# A minibinder for a LytTR DNA-binding domain

An arginine in a loop of the target stands out in this site, offering a binder both its charged side chain and its backbone. Beside it, β-strands carry a mixture of glutamates and hydrophobic residues. The target is a LytTR family DNA-binding domain-containing protein from Bacillales, possibly just one domain of it. All structures and binding changes here come from computation, and none is an experimental observation.

Target sequence: MKVEEKSGKLIVKKRNKIILVNLNEIVYIERTGTNSVINTFVEEIPINITLKELENLLSEDFVRVHRSFIVNKLLLKELNTLNENTYEAVFSEEKTALVNRKLINLIW

Starting binder, 94 residues: QNQRERLIRLYMILRRLIKRLARFRRARRAAGAGAPESPAEIELRRLAQRLLDRMLEVYDESPDAEDDAEASEVIEEEELERYERELEYLERQQ

Computed backbone of the complex, before any changes:
Amino acid sequence: MKVEEKSGKLIVKKRNKIILVNLNEIVYIERTGTNSVINTFVEEIPINITLKELENLLSEDFVRVHRSFIVNKLLLKELNTLNENTYEAVFSEEKTALVNRKLINLIW
Amino acid sequence: QNQRERLIRLYMILRRLIKRLARFRRARRAAGAGAPESPAEIELRRLAQRLLDRMLEVYDESPDAEDDAEASEVIEEEELERYERELEYLERQQ
Repeated sequence: MKVEEKSGKLIVKKRNKIILVNLNEIVYIERTGTNSVINTFVEEIPINITLKELENLLSEDFVRVHRSFIVNKLLLKELNTLNENTYEAVFSEEKTALVNRKLINLIW
Repeated sequence: QNQRERLIRLYMILRRLIKRLARFRRARRAAGAGAPESPAEIELRRLAQRLLDRMLEVYDESPDAEDDAEASEVIEEEELERYERELEYLERQQ
């Protein structure tokens, strides 16, 4: 699997198909176990590259805010305190991410 | 290897729990301004706080940490089973 960025789209080349995802539709990317998962408001696309590798492909609107999350700061709606070290970033009722307190200033 | 799998399970329990809390928050907002947390929601939030603290003890949450890093402390199977049972119990309170 190869992932690259061109013209505001993330291009995910799989064995038998190519998936095109508009960057402005990506809400966050979550690291779950051995996979990274691109989340839009309507779909989830698993990919096999790390969040560290993805940081180099994404625009300035995308911020690594937690070991498990790169978020699109333009789509963030609210932050809720979970404990002294972690916030919940809310994008919709079904789309939330985690934010490390030490990285919260990267959002604004 | 076995500790990496347990770390992934711990993370997945935390994510399931946080998603449940989001559902409670949504229901409270639909019920009207100022609706209080239910006892079940309070207990879920406390469990989430324990799991978040536990994640910090066993895993570096910094973006610089290696993806395949093992937990820095041992995660016991019984511990994971206990978290899962607590979550299942609290989910059934609805």

The binder's first helix runs from target Gly33 past Glu30 and Phe69 to Glu88 and Glu78. Its second helix lies against target Leu82 and Asn83, and the loop that follows meets that arginine, Arg67. Each step mutates the current lead, initially the starting binder, and is compared with it.

## The two helices and the loop

Step 1, Arg15→Phe + Arg29→Tyr + Gln49→Arg + Glu61→Arg, is predicted to be severely damaging. In the lead, binder Arg15 and Arg29 form salt bridges with target Glu30 and Glu78, while Gln49 and Glu61 hydrogen-bond to the backbone of target Leu82 and Arg67. The variant cannot be placed reliably on the target. Removing positive charges that face glutamates may contribute, but no single mutation can be blamed.

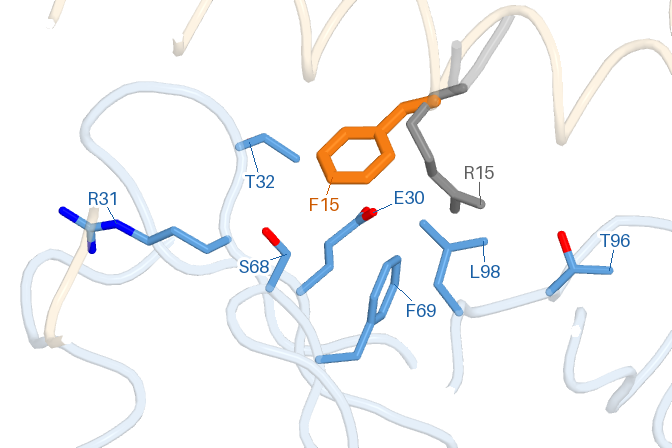
Arg15→Phe near target Glu30 and Phe69, with the old side chain in gray, the new one in orange and target residues in blue. Throughout, dashed lines are the polar contacts of just the one model drawn; the description keeps to bonds found in a majority of the models.

Step 2, Arg15→Phe + Leu52→Ala + Tyr59→Gln + Pro63→Trp, makes the binder less likely to bind, by the model. Phe15 rests against target Thr32, Ser68 and Phe69 but cannot pair with Glu30. Ala52 keeps target Thr86 while losing Leu82 and Asn83, and Gln59 lacks the tyrosine's hydrogen bond to target Arg67. Trp63 spreads onto target His66 and Arg67, yet the binder shifts and its Tyr11 lets go of target Glu30. The added aromatic contacts apparently do not cover these losses.

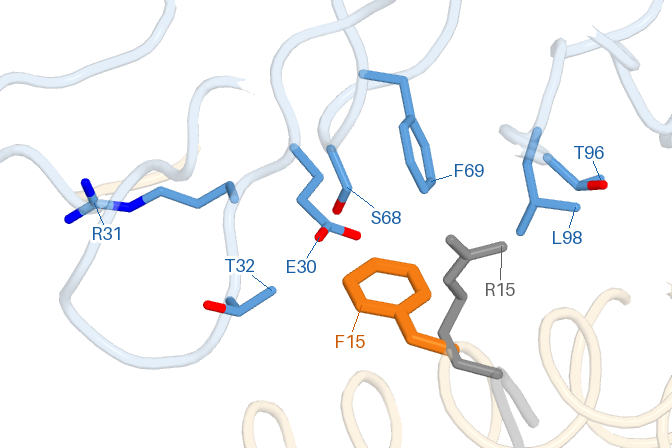
Arg15→Phe among target Glu30, Thr32, Ser68 and Phe69.

In step 3, Ile8→Met + Arg15→Gln + Asp53→Asn + Ala65→Tyr is predicted to be damaging. Met8 and Asn53 preserve the contacts with target Gly33 and Asn83. Tyr65 settles against target Arg64, His66, Arg67 and Leu103 and hydrogen-bonds to Asn100, but binder Asp60 and Glu61 lose their backbone bonds to target Arg67. Gln15, shorter than arginine and uncharged, only grazes target Glu30, Phe69 and Leu98. Either loss could outweigh what the tyrosine adds.

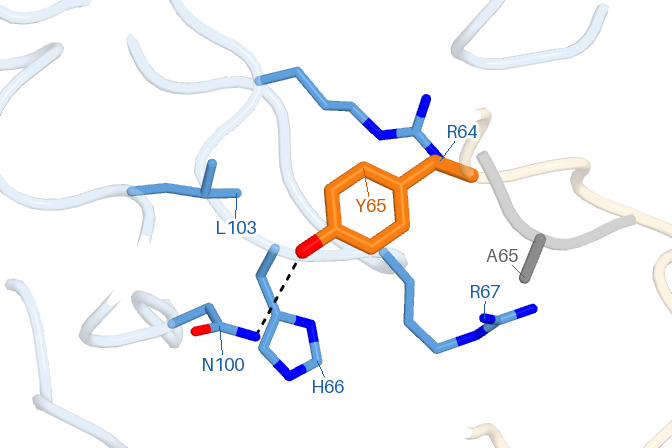
Ala65→Tyr beside target Arg64, His66, Arg67 and Asn100.

## The middle of the binder's first helix

Step 4 is Ile18→Ala alone, and by the model it leaves the binder far less likely to bind. The isoleucine sits against target Leu82 and Glu88, whereas alanine makes no lasting contact. Binder Arg29 gains a salt bridge to target Glu93, which does not compensate. Hydrophobic bulk at position 18 seems necessary to fill the space between helix and strands.

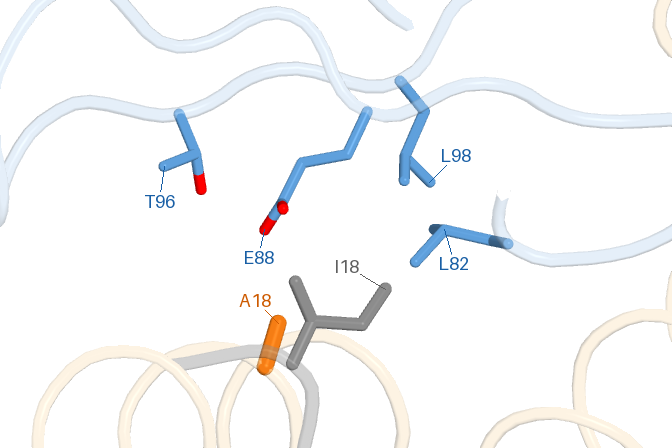
Ile18→Ala facing target Leu82, Glu88 and Leu98.

For step 5, Tyr11→His + Leu52→Met + Asp53→Met + Glu66→Phe, the prediction is heavy damage. The original residues hydrogen-bond to target Glu30 (Tyr11), Asn83 (Asp53) and Arg67 (the Glu66 backbone), and Leu52 covers target Leu82. With both helices and the loop altered, no dependable binding arrangement emerges, so the cause stays open.

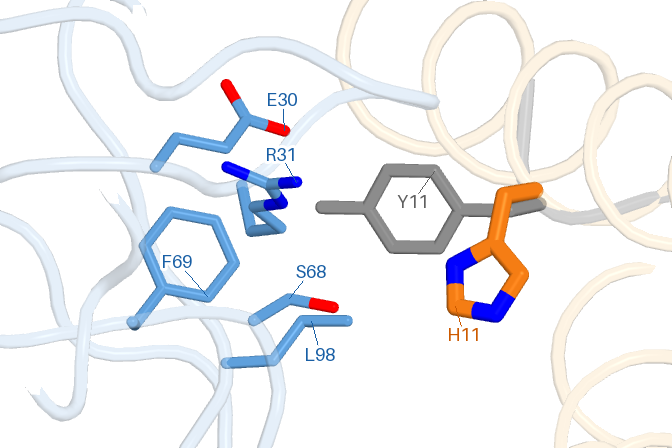
Tyr11→His near target Glu30, Ser68 and Phe69, with the variant overlaid on the lead's pose.

Arg15→Met, step 6, is predicted to be tolerated, leaving the lead unchanged. Methionine gives up the salt bridge to target Glu30 and the hydrogen bond to the Thr96 backbone, but keeps Phe69 and adds Leu98. Elsewhere, binder Asp67 pairs with target Arg31 and Gln49 loses its bond to target Leu82. A flexible hydrophobic side chain can apparently stand in for the charge here.

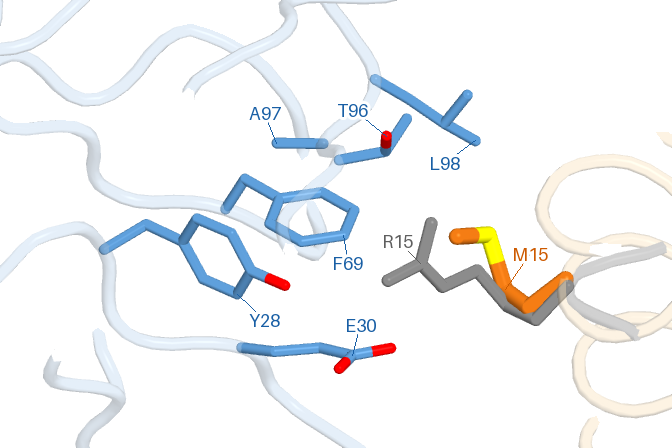
Arg15→Met near target Glu30, Phe69 and Leu98.

## The acidic edge and the Arg67 region

Step 7 combines Arg25→Gln + Arg29→Glu + Leu52→Glu + Ser62→Asn and is predicted to be strongly damaging. Gln25 loses the salt bridge to target Glu88, and Glu29 puts a negative charge next to target Glu78, turning attraction into likely repulsion. Glu52 does hydrogen-bond to target His66 and Thr86, while Asn62, like the serine, hardly meets target Arg67. The binder shifts, and the backbone bonds from its Asp60 and Glu61 to target Arg67 break. Charge mismatch is a plausible cause, though it is not isolated.

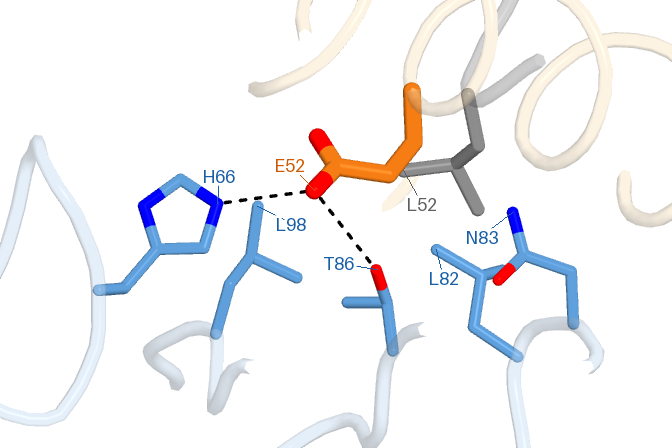
Leu52→Glu among target His66, Leu82 and Thr86.

The model finds the binder about as likely to bind after step 8, Glu66→Gln, and the mutation is not kept. Position 66 hydrogen-bonds to target Arg67 through its backbone, which glutamine does equally well. This probably explains why the side chain's charge is dispensable.

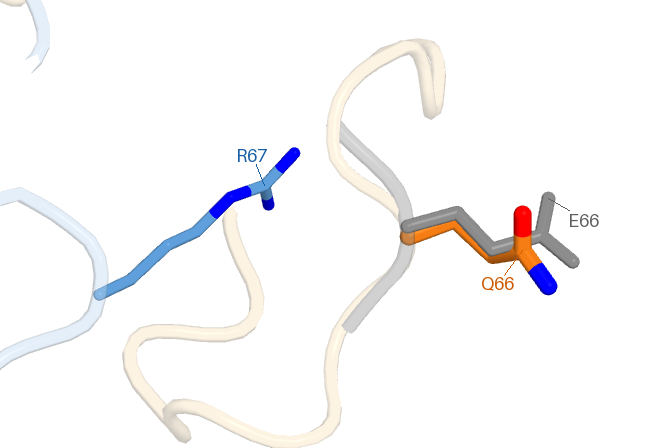
Glu66→Gln beside target Arg67.

Step 9, Leu14→Lys + Arg15→Ser + Glu61→Gln + Pro63→Ser, yields a binder that is much less likely to bind, by the model. No convincing complex forms, so only the old contacts offer clues. Lysine brings a charge to where Leu14 brushes target Leu98, and Ser15 is probably too short to reach target Phe69. In the loop, the mutations affect the residues that meet target Arg67 (Glu61) and target Arg64 and Leu103 (Pro63).

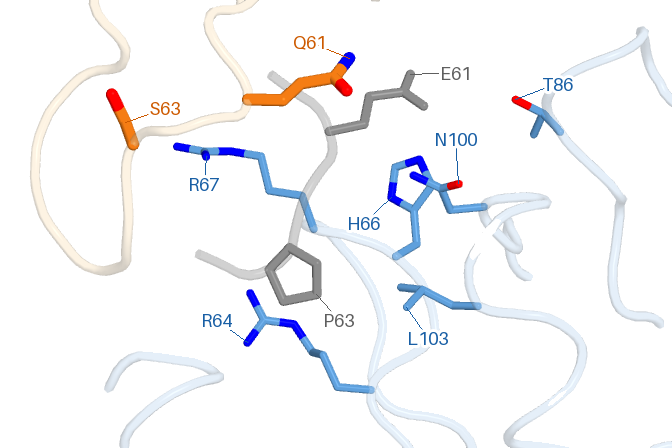
Glu61→Gln + Pro63→Ser near target Arg64, Arg67 and Leu103, with the variant overlaid on the lead's pose.

## Around target Glu30 and Phe69

Step 10, Arg15→His, is predicted to be very damaging. Histidine hydrogen-bonds to target Glu30, but the salt bridge and the contacts with target Phe69 and Thr96 disappear. Methionine, which keeps Phe69 and lets Glu30 go, is tolerated. The comparison suggests that a long side chain reaching the hydrophobic surface matters more than a hydrogen bond to the glutamate.

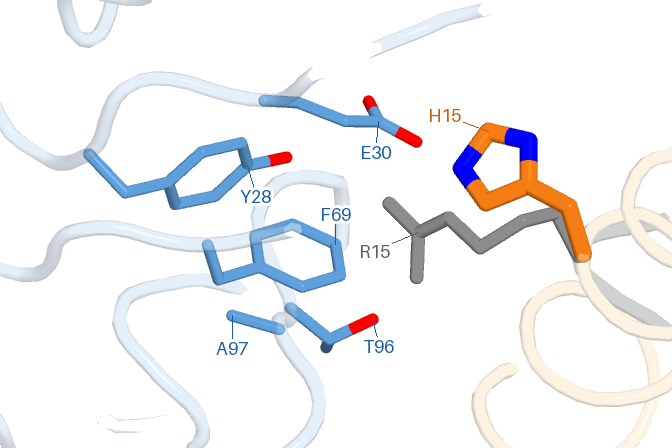
Arg15→His near target Glu30, Phe69 and Thr96.

Tyr11→His + Arg15→Met + Arg26→Ala + Asp64→Glu, step 11, is predicted to be tolerated, and the lead stays as it is. His11 retains the hydrogen bond to target Glu30, and Met15 again lies on target Phe69 and Leu98. Ala26 still touches target Glu93 but has no salt bridges to Glu93 or Glu94, so these look expendable in this combination. Position 64 makes no stable contact in either form.

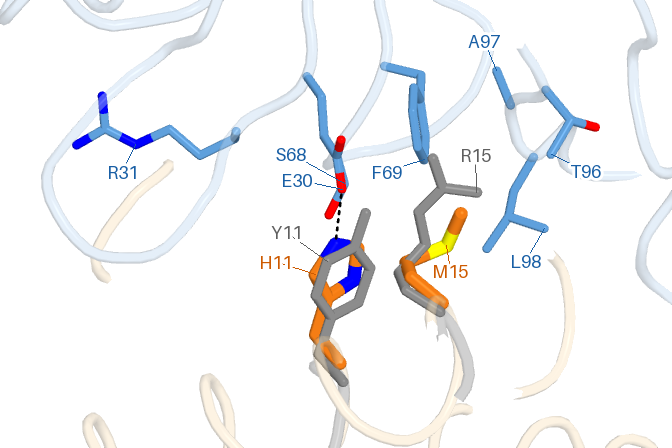
Arg15→Met + Tyr11→His near target Glu30, Phe69 and Leu98.

By the model, step 12, Ile8→Val + Tyr11→Glu + Arg25→Ala + Arg29→His, makes the binder far less likely to bind. Val8 stays on target Gly33, but Glu11 loses the hydrogen bond to target Glu30, as expected when an acid replaces a donor. Ala25 and His29 abandon target Glu88 and Glu78, and binder Ile18 also slips off Glu88. As in step 7, both arginines go in a heavily penalized variant, although other mutations accompany them each time.

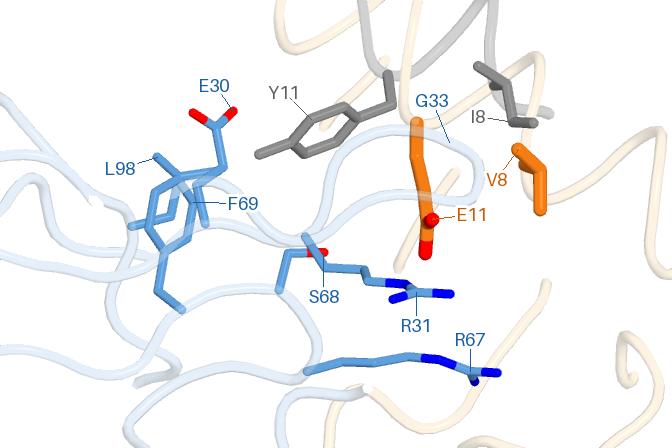
Tyr11→Glu + Ile8→Val near target Glu30, Gly33 and Ser68.

## The binder's second helix and its neighbors

Step 13 introduces Leu52→Tyr, which is predicted to be severely damaging. Leucine fits against target Leu82, Asn83 and Thr86, while tyrosine only skims Asn83. The larger, rigid ring seems unable to use the same space, so extra size here brings less contact.

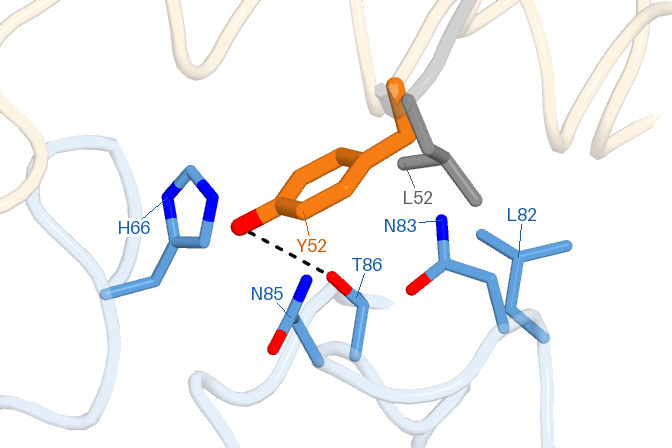
Leu52→Tyr near target Leu82, Asn83 and Thr86.

Step 14, Asp60→Ala, is predicted to be advantageous and becomes the current lead. Asp60's backbone bond to target Arg67 vanishes, and the alanine has no persistent contact of its own. The loop's contacts rearrange: binder Glu61 releases target Arg67, and Pro63 leaves target Arg64 and Leu103. In exchange, binder Asp64 bonds through its backbone to target Arg64, and Glu66 reaches target Arg31 and Thr50. The benefit is probably indirect, with alanine allowing a better-fitting loop shape.

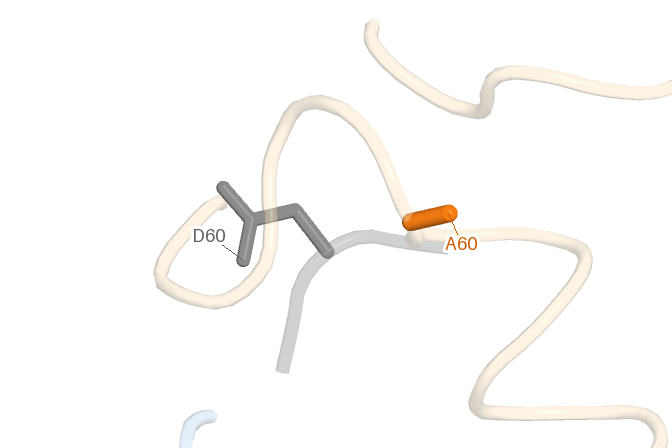
Asp60→Ala, with the old binder overlaid on the new pose and no target residue near enough to show.

In step 15, Ile8→Thr + Tyr11→His + Arg15→Met + Leu44→Phe makes the binder more likely to bind, by the model, and all of these join Ala60 in the current lead. Thr8 stays against target Gly33 and adds a hydrogen bond to its backbone. His11 bonds to target Glu30 and touches Phe69, while Met15 covers target Phe69 and Leu98. Position 44 remains off the interface. Binder Gln49 takes over from Asp53 in bonding to target Asn83, and Ala65 replaces Asp64 at target Arg64. His11 and Met15 bring no net gain in step 11, so Thr8, Phe44 or the altered loop may matter, but the credit cannot be divided.

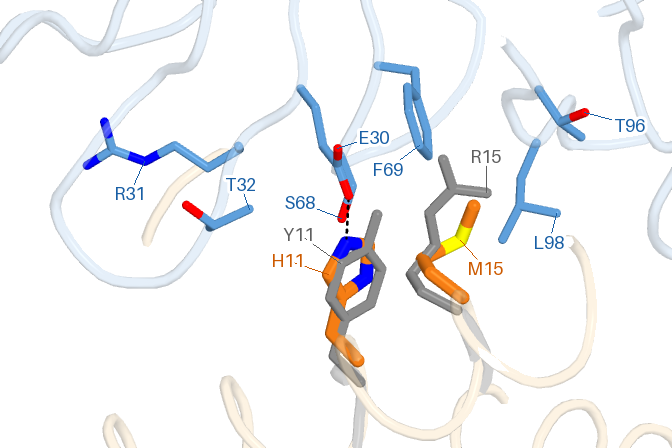
Tyr11→His + Arg15→Met beside target Glu30, Phe69 and Leu98.

## Along the binder's loop

Glu70→Pro, step 16, is predicted to be tolerated and is not carried forward. Neither residue holds a contact with the target, and this part of the loop appears to accept proline's restricted backbone.

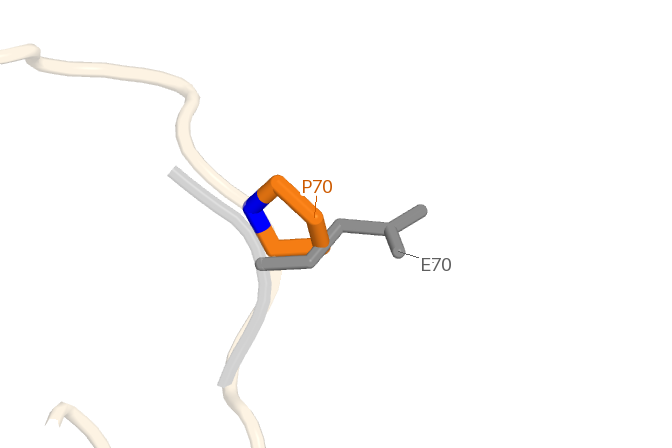
Glu70→Pro, with no target residue near enough to show.

Step 17, Gln49→Arg + Pro63→Ile + Asp64→Glu + Glu66→Asp, leaves the binder about as likely to bind, by the model, so the lead stands. Arg49 keeps the bond to the target Leu82 backbone, while binder Asp53 resumes the bond to target Asn83. Ile63 nestles against target Asn100, Lys102 and Leu103. However, positions 64 and 66 lose their backbone bonds to target Arg67, and binder Asp68 loses its salt bridge to target Arg31. Gains and losses seem to cancel.

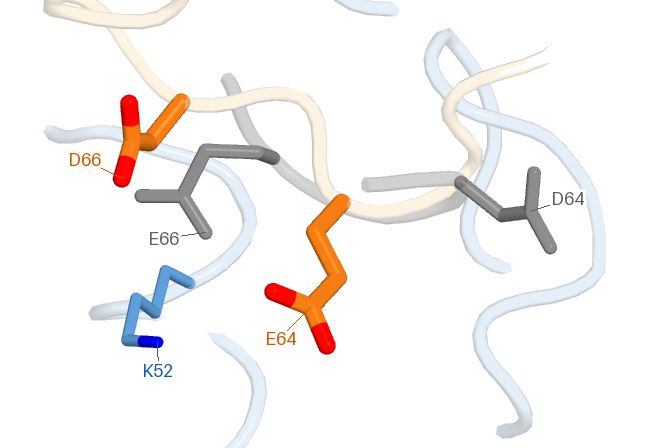
Glu66→Asp + Asp64→Glu with target Lys52, the old binder overlaid on the new pose.

Step 18, Met15→Asn + Ala65→Trp + Glu66→Trp + Asp67→Tyr, is predicted to be highly damaging. The variant finds no trustworthy position on the target. In the lead, binder Asp67 hydrogen-bonds to target Thr50 and the backbone of Leu51 and Lys52, and forms a salt bridge with target Arg64. Tyrosine is unlikely to reproduce that network, and the tryptophans may crowd target Arg64 and Arg67. Asn15 also removes the hydrophobic side chain from target Phe69 and Leu98, so several causes are possible.

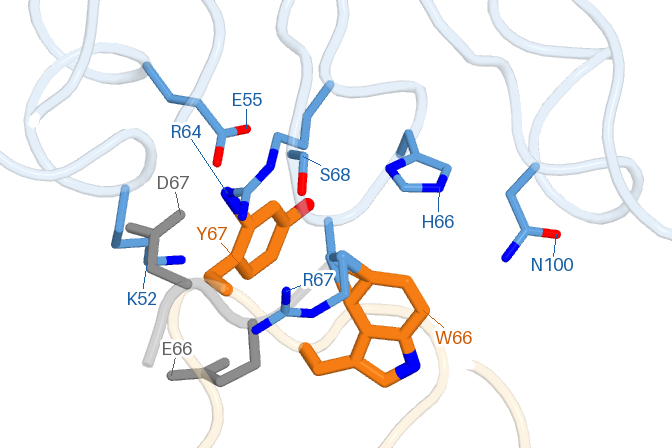
Asp67→Tyr + Glu66→Trp near target Lys52, Arg64 and Arg67.

## What the target wants

The best design is the lead from step 15, carrying Ile8→Thr + Tyr11→His + Arg15→Met + Leu44→Phe + Asp60→Ala. It has a confidently modelled interface and is predicted to be more likely to bind than the starting binder.

Final sequence: QNQRERLTRLHMILMRLIKRLARFRRARRAAGAGAPESPAEIEFRRLAQRLLDRMLEVYAESPDAEDDAEASEVIEEEELERYERELEYLERQQ

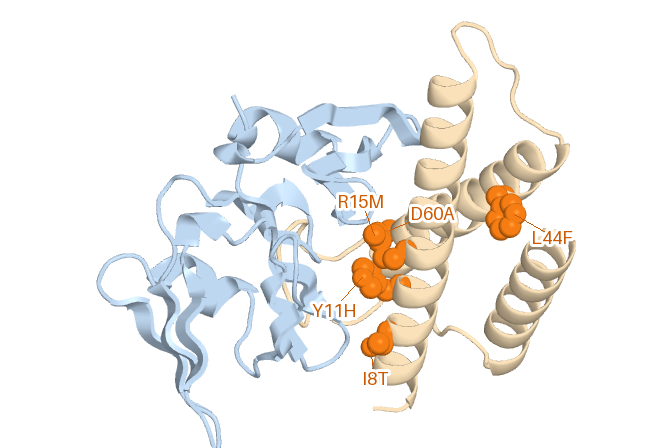
The final complex, with the target in pale blue, the binder in pale orange and side chains that differ from the start as orange spheres.

The predictions favor a hydrophobic center, with binder Ile18 and Leu52 against target Leu82 and a long, flexible methionine or arginine at position 15 reaching target Phe69. Single mutations give the clearest warnings: avoid alanine at 18, tyrosine at 52 and histidine at 15.

Around that center, on evidence from combined mutations, they favor a hydrogen-bond donor such as histidine or tyrosine at binder position 11 for target Glu30, and arginines at 25 and 29 for target Glu78 and Glu88. Acids at 11 and 29 are best avoided. Threonine at 8 suits the backbone of target Gly33.

In the binder's loop, the predictions favor alanine over aspartate at 60. The best design meets target Arg64 and Arg67 largely through the backbone of positions 64 to 66, with Asp67 at target Thr50 and Arg64, and Asp68 at target Arg31. No variant that adds aromatic residues to this loop is predicted to improve on the lead, though each also carries mutations elsewhere.